Engineer: The target is a DUF6894 family protein from Phyllobacteriaceae, possibly just one domain of it: MPRYFFHIDNGSQAPDPEGTEMSGVDEARAEAISLAGAVLRELDGAFWHQGSPWTMHVTDERNRLLFSLHFGAEVPTGEVTYRPRGGKDD

The starting binder is a 121-residue nanobody: QVQLQESGGGLEQPGGSLRLSCATSGVTSNILMVGWYRQAPGKQRELVATFLGGSSTYYADFVEGRFTISRDNAKNTVYLQMNGLRPEDTAVYYCHALKLIPGKGGVADYWGQGTQVTVSS

This is the structural model for those sequences.
């Protein structure tokens, strides 16, 4: 079975040296989402104090980058009113 | 396997200083957090300071600039320098690591045995 590696980068690197065997890239994508959810839950309030967005880079056993997930937060520097698209008579 | 062992706790006067050490093993792969929690009698365990991933750091608000987390990767040791100690800092201090568990879709917490810090009133 192919082996996939789930590396975390949030301003510093947390590599995955062991990897995990999976049936293919579709399963690796599902695992990446599940891992991301668990990380966000555990970071909780610490998420707001990170120096940069955190990223998950998923590679194969030849270290080819297959896809990346990115998570971040942006806080407006001034007053910004949220106006949903698709409202009447925008 | 992640293993964590604290040392450096003790009795100190208000305004004094202590340096806690955490000897680590297995804290190099898939590690999202490595740092310090504390628990005072009758209170919930609370985060004090931690590395996030590599070199990014987080401090709880109650630290108020008095504590500094650091590490020496050559010695596999994480430190908490505690200055300006107050009686309310009295607690058991735990070394903590959070590890990503690929293939399980989750994370795991690892804890040391704890080291007592007592600040006299």
């Amino acid at each position: 079975m192919p082996r996939y590696f789930f590396h975390i980068d949030n301003g510093s690197q947390a590599p995955d040296p062991e990897g995990t065997e999976m049936s293919g890239v579709d399963e690796a994508r599902a695992e990446a989402i599940s891992l991301a959810g668990a990380v966000l839950r555990e970071l909780d309030g610490a998420f707001w104090h990170q120096g940069s967005p955190w990223t998950m880079h998923v590679t194969d056993e030849r270290n080819r980058l297959l896809f990346s997930l990115h998570f971040g937060a942006e806080v407006p520097t001034g007053e910004v009113t949220y106006r949903p698209r698709g409202g009447k008579d925008d | 396997q992640v293993q964590l062992q604290e040392s450096g706790g003790g009795l100190e006067q208000p305004g004094g200083s202590l340096r806690l050490s955490c000897a680590t093993s297995g804290v190099t792969s898939n590690i999202l957090m490595v740092g310090w929690y504390r628990q005072a009698p009758g209170k919930q365990r609370e985060l004090v300071a931690t590395f996030l991933g590599g070199s990014s750091t987080y401090y709880a608000d109650f630290v108020e600039g008095r504590f500094t987390i650091s590490r020496d990767n050559a010695k596999n040791t994480v430190y908490l320098q505690m200055n300006g100690l107050r009686p309310e800092d009295t607690a058991v201090y735990y070394c903590h690591a959070l590890k990503l568990i690929p293939g399980k879709g989750g994370v795991a917490d690892y804890w040391g045995q704890g080291t007592q810090v007592t600040v006299s009133s």

Numbering runs sequentially along each chain. How does it sit?

Analyst: Every structure and binding effect here is inferred by computation, not observed. The binder's CDR1 rests on the target loop at P15 to P17, with L32 reaching target I8 and V39. CDR2 hydrogen-bonds to target N10 and S12 and touches A46. CDR3 lies along the target helix from E31 to E42.

Engineer: What does the swap G105L do in CDR3?

Analyst: It is predicted to impair binding, so the start remains the incumbent. The glycine's backbone hydrogen-bonds to target E31 and S34, while the leucine design finds no reliable placement. This close approach to the helix may depend on having no side chain.

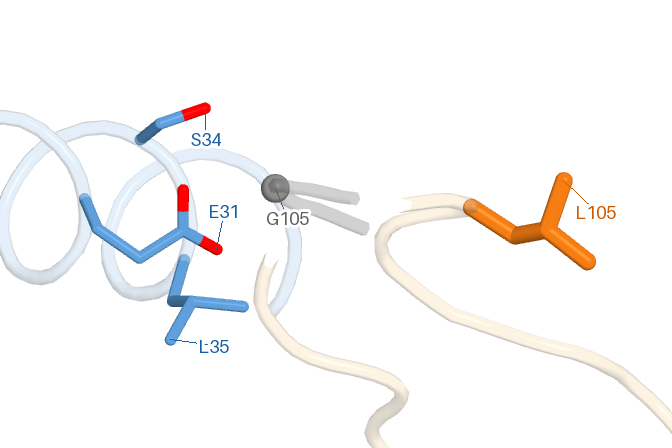
G105L laid onto the earlier design's pose beside target E31, S34 and L35, with the old side chain gray, the new one orange and target residues blue. Only one of the repeated predictions is pictured each time, with dashes for its possible hydrogen bonds; the text counts only contacts that most of the models share.

Engineer: And I101Y, in the same loop?

Analyst: Predicted binding is about the same, and the swap is dropped. Both side chains only graze target E31 and L35, so the ring probably has little to grip. Binder G54 gains a backbone hydrogen bond to target S12, without evident benefit.

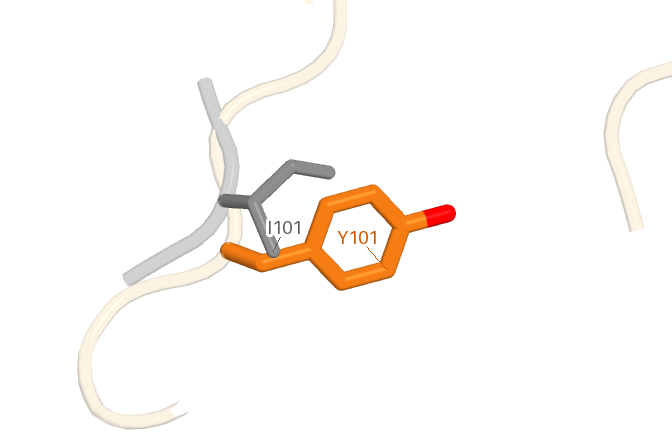
I101Y, with no target residue close enough to draw.

Engineer: What about L52W in CDR2?

Analyst: The modelled interaction gets stronger, making this design the incumbent. Tryptophan keeps leucine's backbone hydrogen bond to target N10, adds one to the backbone of Q50, and nestles against N10, V39, L43, G51 and W54. Its broad ring appears to fill a largely hydrophobic hollow that leucine cannot. Elsewhere, binder S29 gains a hydrogen bond to target E18, and binder L100 leaves target I8.

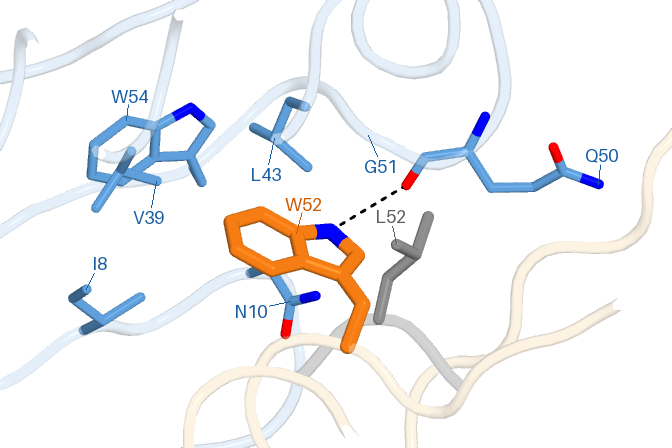
L52W among target I8, N10, V39, L43, Q50, G51 and W54.

Engineer: How does Y58T fare with I101W?

Analyst: The pair leaves predicted binding roughly level and is not kept. Threonine retains target A46, gives up tyrosine's packing on H49 and Q50, and hydrogen-bonds to Q50 through its backbone. Binder W101 hardly reaches the target. Binder M33 gains contact with target E42 and L43, while parts of CDR3 loosen from the helix, so the changes may cancel.

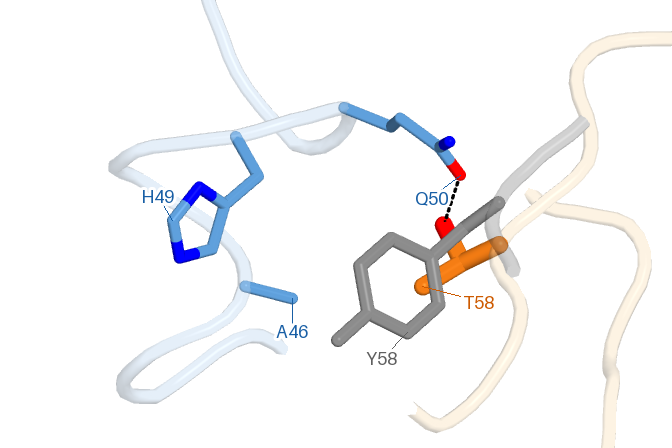
Y58T near target A46, H49 and Q50.

Engineer: What happens with S29R in CDR1?

Analyst: Predicted binding barely moves, and serine stays. Arginine still lies against target P17 and E18, but loses serine's hydrogen bond to E18. Opposite charges nearby evidently do not guarantee a gain.

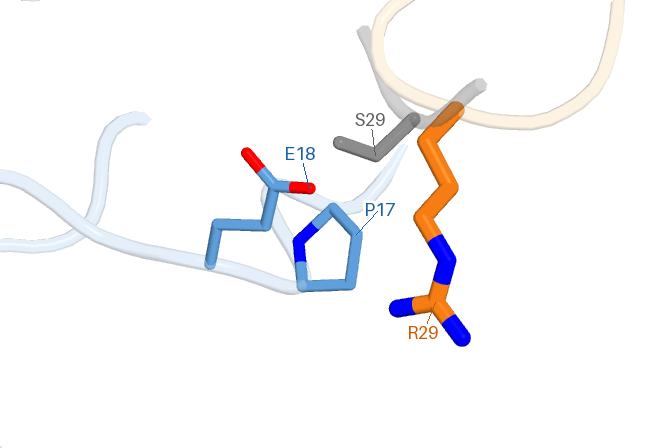
S29R beside target P17 and E18.

Engineer: And S56N combined with I101L?

Analyst: This design is predicted to bind far better and becomes the incumbent. Serine hydrogen-bonds to target S12, whereas asparagine turns to target N10, packing against it and bonding to both its backbone and side chain. An amide can donate and accept hydrogen bonds, which suits that partner. Binder L101 remains peripheral, so N56 is the likelier cause, though neither swap appears alone.

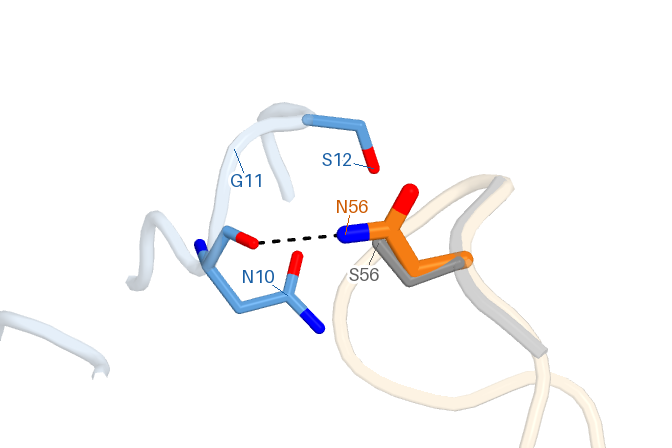
S56N with target N10, G11 and S12.

Engineer: What does V107L do in CDR3?

Analyst: The modelled interaction gets weaker, so valine stays. Leucine keeps valine's contacts with target A38 and E42 and adds V39. The contacts do not explain the loss; perhaps the longer side chain fits awkwardly against the helix.

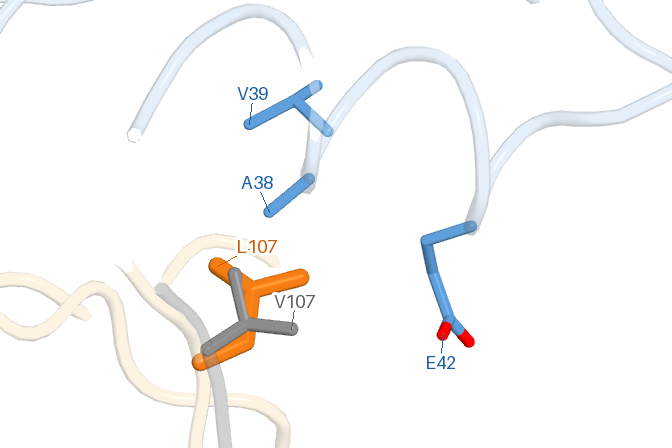
V107L against target A38, V39 and E42.

Engineer: How about L98F with P102T?

Analyst: Together they are predicted to impair binding, and both are dropped. Phenylalanine adds target V39 to leucine's contact with E42. Threonine trades proline's packing on target F6 for a hydrogen bond to T20. Binder M33 and H96 engage target E42 as binder V107 leaves it. Losing proline's rigidity and nonpolar contact could matter, but either swap may be responsible.

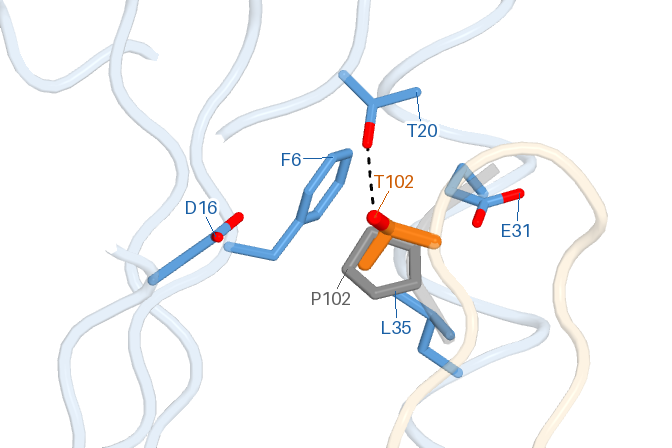
P102T amid target F6, D16, T20, E31 and L35.

Engineer: And N56H alongside V107L?

Analyst: That design is predicted to bind far worse, and the incumbent stands. Histidine still touches target N10 but loses asparagine's hydrogen bonds, while binder L107 meets target A38 and E42 as valine does. V107L alone costs less, which suggests the amide at binder position 56 matters.

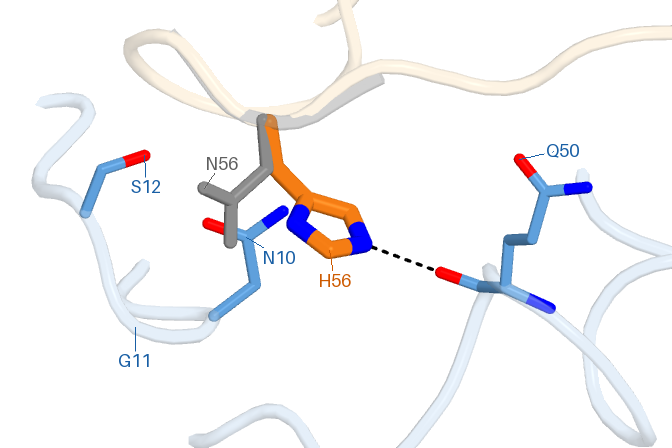
N56H near target N10, G11, S12 and Q50.

Engineer: What comes of G54T plus L101W?

Analyst: Predicted binding falls sharply, so neither carries forward. Where glycine only skims the target loop, threonine hydrogen-bonds to S12 and Q13. Tryptophan, like leucine, stays marginal. However, binder K104 and G105 lose their backbone bonds to target E31, and binder Y58 leaves target Q50. New bonds in CDR2 may come at the expense of the wider fit.

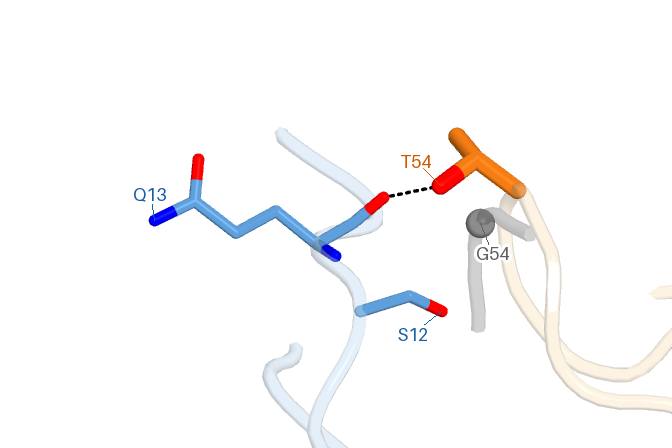
G54T beside target S12 and Q13.

Engineer: What about S55T and G105Y?

Analyst: The modelled interaction gets much weaker, and the incumbent holds. Threonine preserves serine's hydrogen bonds to target S12. Tyrosine packs against target E31 and S34 and bonds to S34 through its backbone, but binder positions 104 and 105 both lose their backbone bonds to E31. Given G105L, bulk at 105 is the likelier problem.

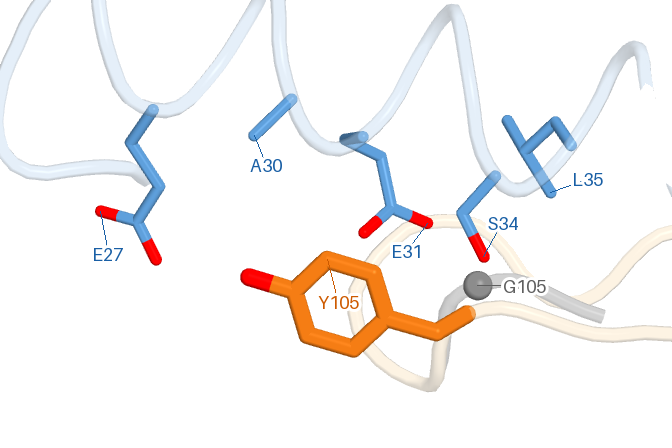
G105Y with target E27, A30, E31, S34 and L35.

Engineer: How does Y58M with D109S turn out?

Analyst: The pair is predicted to improve binding, giving a new incumbent. Flexible, nonpolar methionine keeps tyrosine's contacts with target A46 and Q50 and also reaches L43. Serine scarcely touches target E42, but removes the negative charge that aspartate holds close to it. Better packing and less repulsion are both plausible, and their shares cannot be separated.

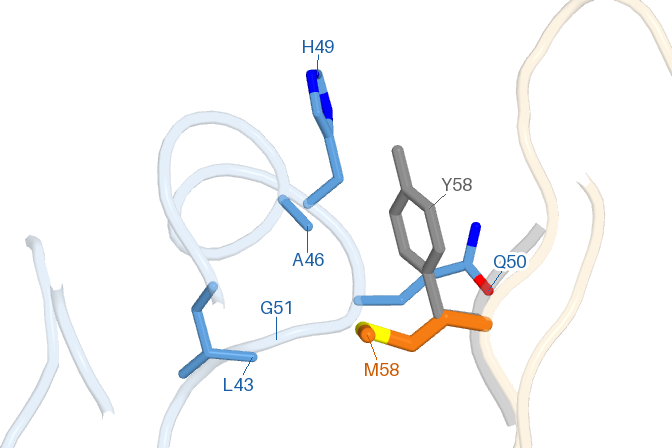
Y58M among target L43, A46, H49, Q50 and G51.

Engineer: And S29F with K104E?

Analyst: Predicted binding is essentially unchanged, and neither is kept. Phenylalanine rests on target P17 and E18 without serine's hydrogen bond. Glutamate keeps lysine's backbone bond to target E31, which may explain why reversing the charge is tolerated.

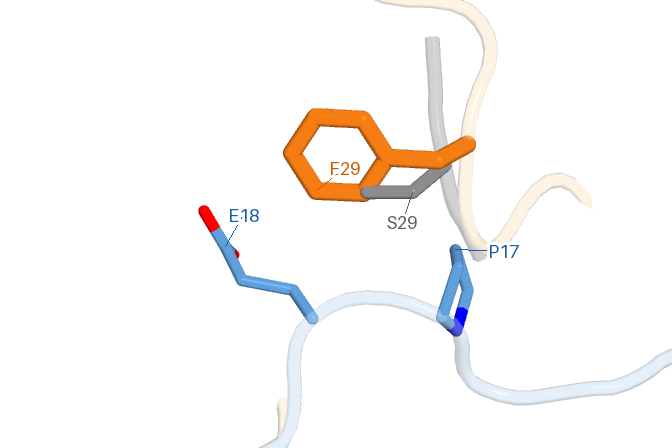
S29F against target P17 and E18.

Engineer: What does S55G do by itself?

Analyst: It makes little difference to predicted binding, so serine remains. Binder positions 55 and 53 lose their hydrogen bonds to target S12. Binder N56 shifts a bond from target N10 to S12, and binder G54 picks up N10. The network seems able to rearrange and compensate.

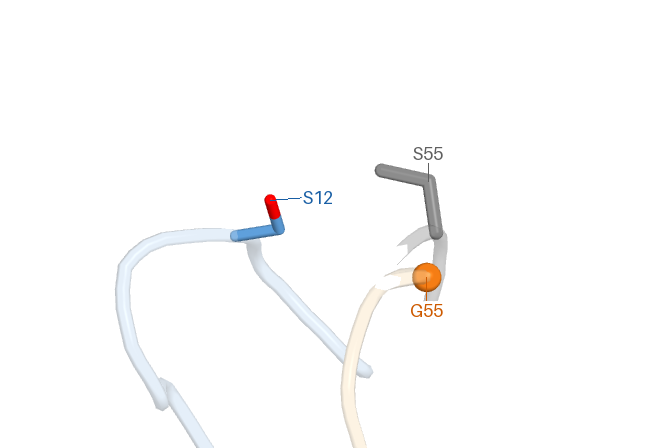
S55G beside target S12.

Engineer: What about W52L together with G103A?

Analyst: The design is predicted to bind far worse and is discarded. No dependable pose emerges, so its contacts are unknown. The swaps remove the ring from the hollow by target V39, L43 and W54, and add a methyl group where glycine's backbone bonds to target E31. Either could contribute.

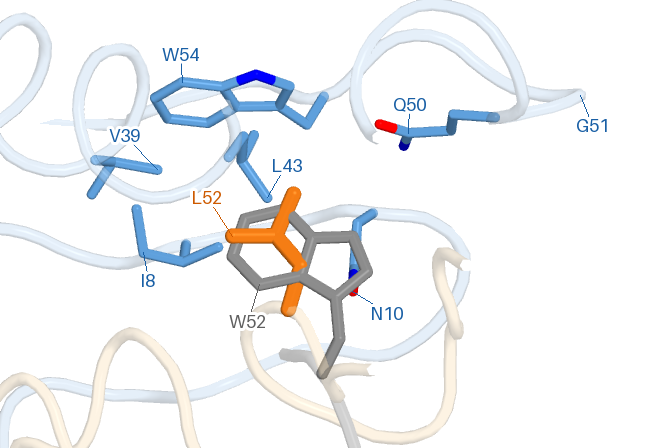
W52L with target I8, N10, V39, L43, Q50, G51 and W54.

Engineer: And N30Y with L100F?

Analyst: These swaps are predicted to impair binding severely, leaving the incumbent in place. Tyrosine replaces asparagine's hydrogen bond to target D16 with packing on D16 and P17, and binder S29 loses its bond to target E18. Phenylalanine extends leucine's contact with target L35 to I8 and V39. Lost polar pairing or crowding may outweigh that extra contact.

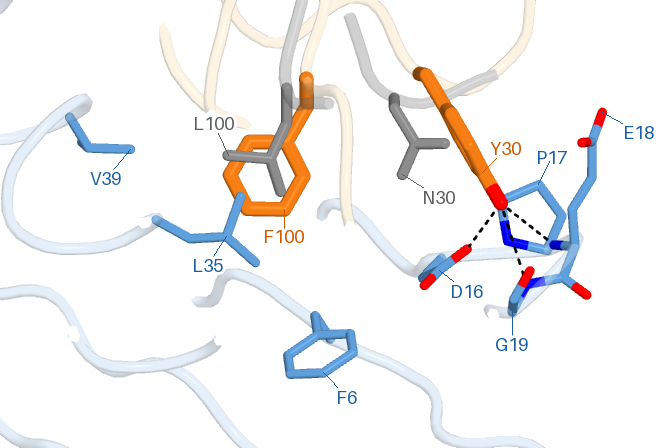
N30Y and L100F near target F6, D16, P17, E18, G19, L35 and V39.

Engineer: How does W52I fare with M58Y?

Analyst: The modelled interaction gets far weaker, and both are dropped. Isoleucine keeps the backbone bond to target N10, but of tryptophan's packing partners it retains only L43. Tyrosine touches target A46 and H49, giving up methionine's L43 and Q50. Binder N56 and Y59 also lose hydrogen bonds, to target N10 and Q50 respectively. An underfilled hollow would fit the earlier L52W result, though M58Y may share the cost.

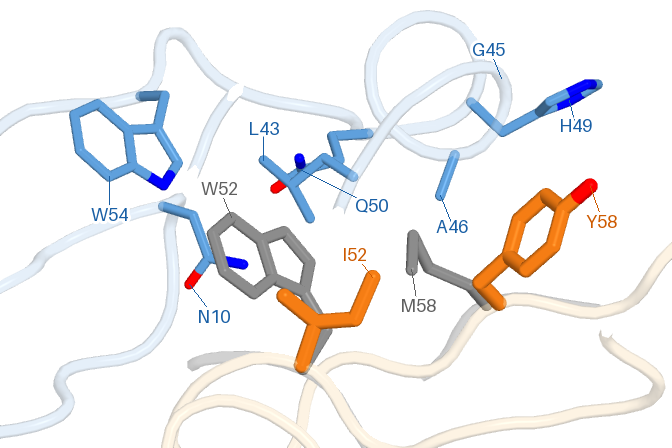
W52I and M58Y among target N10, L43, G45, A46, H49, Q50 and W54.

Engineer: Which design comes out best overall?

Analyst: The one carrying L52W, S56N, Y58M, I101L and D109S. It is predicted to bind far better than the start, with a confidently modelled interface: QVQLQESGGGLEQPGGSLRLSCATSGVTSNILMVGWYRQAPGKQRELVATFWGGSNTMYADFVEGRFTISRDNAKNTVYLQMNGLRPEDTAVYYCHALKLLPGKGGVASYWGQGTQVTVSS

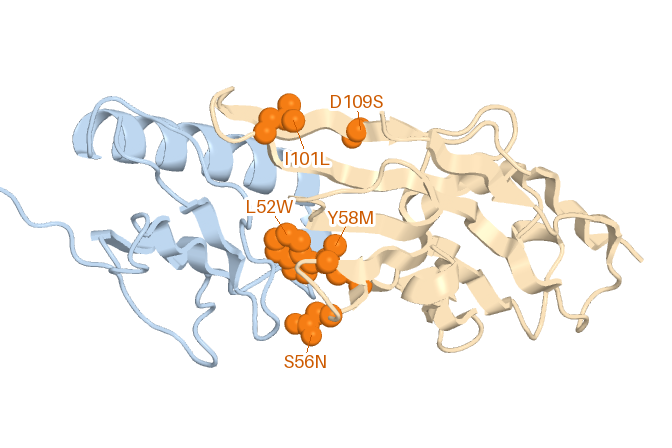
The final complex, with the target pale blue, the binder pale orange and side chains that differ from the start as orange spheres.

Engineer: So what does this target want from a binder?

Analyst: The predictions favor a large aromatic at binder position 52, filling the hollow around target V39, L43 and W54; tryptophan there is the clearest isolated gain. They also favor an amide at binder 56 facing target N10, methionine at 58 reaching target L43, and a neutral residue at 109 near target E42, although each of those arrives with another swap.

Along the target helix, the predictions favor a compact CDR3, with G103 and G105 letting its backbone reach target E31, and V107 against target A38 and E42. The best design also keeps binder N30 bonded to target D16, L32 on I8 and V39, L100 on L35 and P102 on F6. Binder positions 29, 55, 101 and 104 appear more tolerant.

The predictions disfavor bulk at binder 105, leucine at 107, a smaller side chain at 52 and, less certainly, histidine at 56. Extra contacts alone are a poor guide, since several designs gain them and are still predicted to bind worse.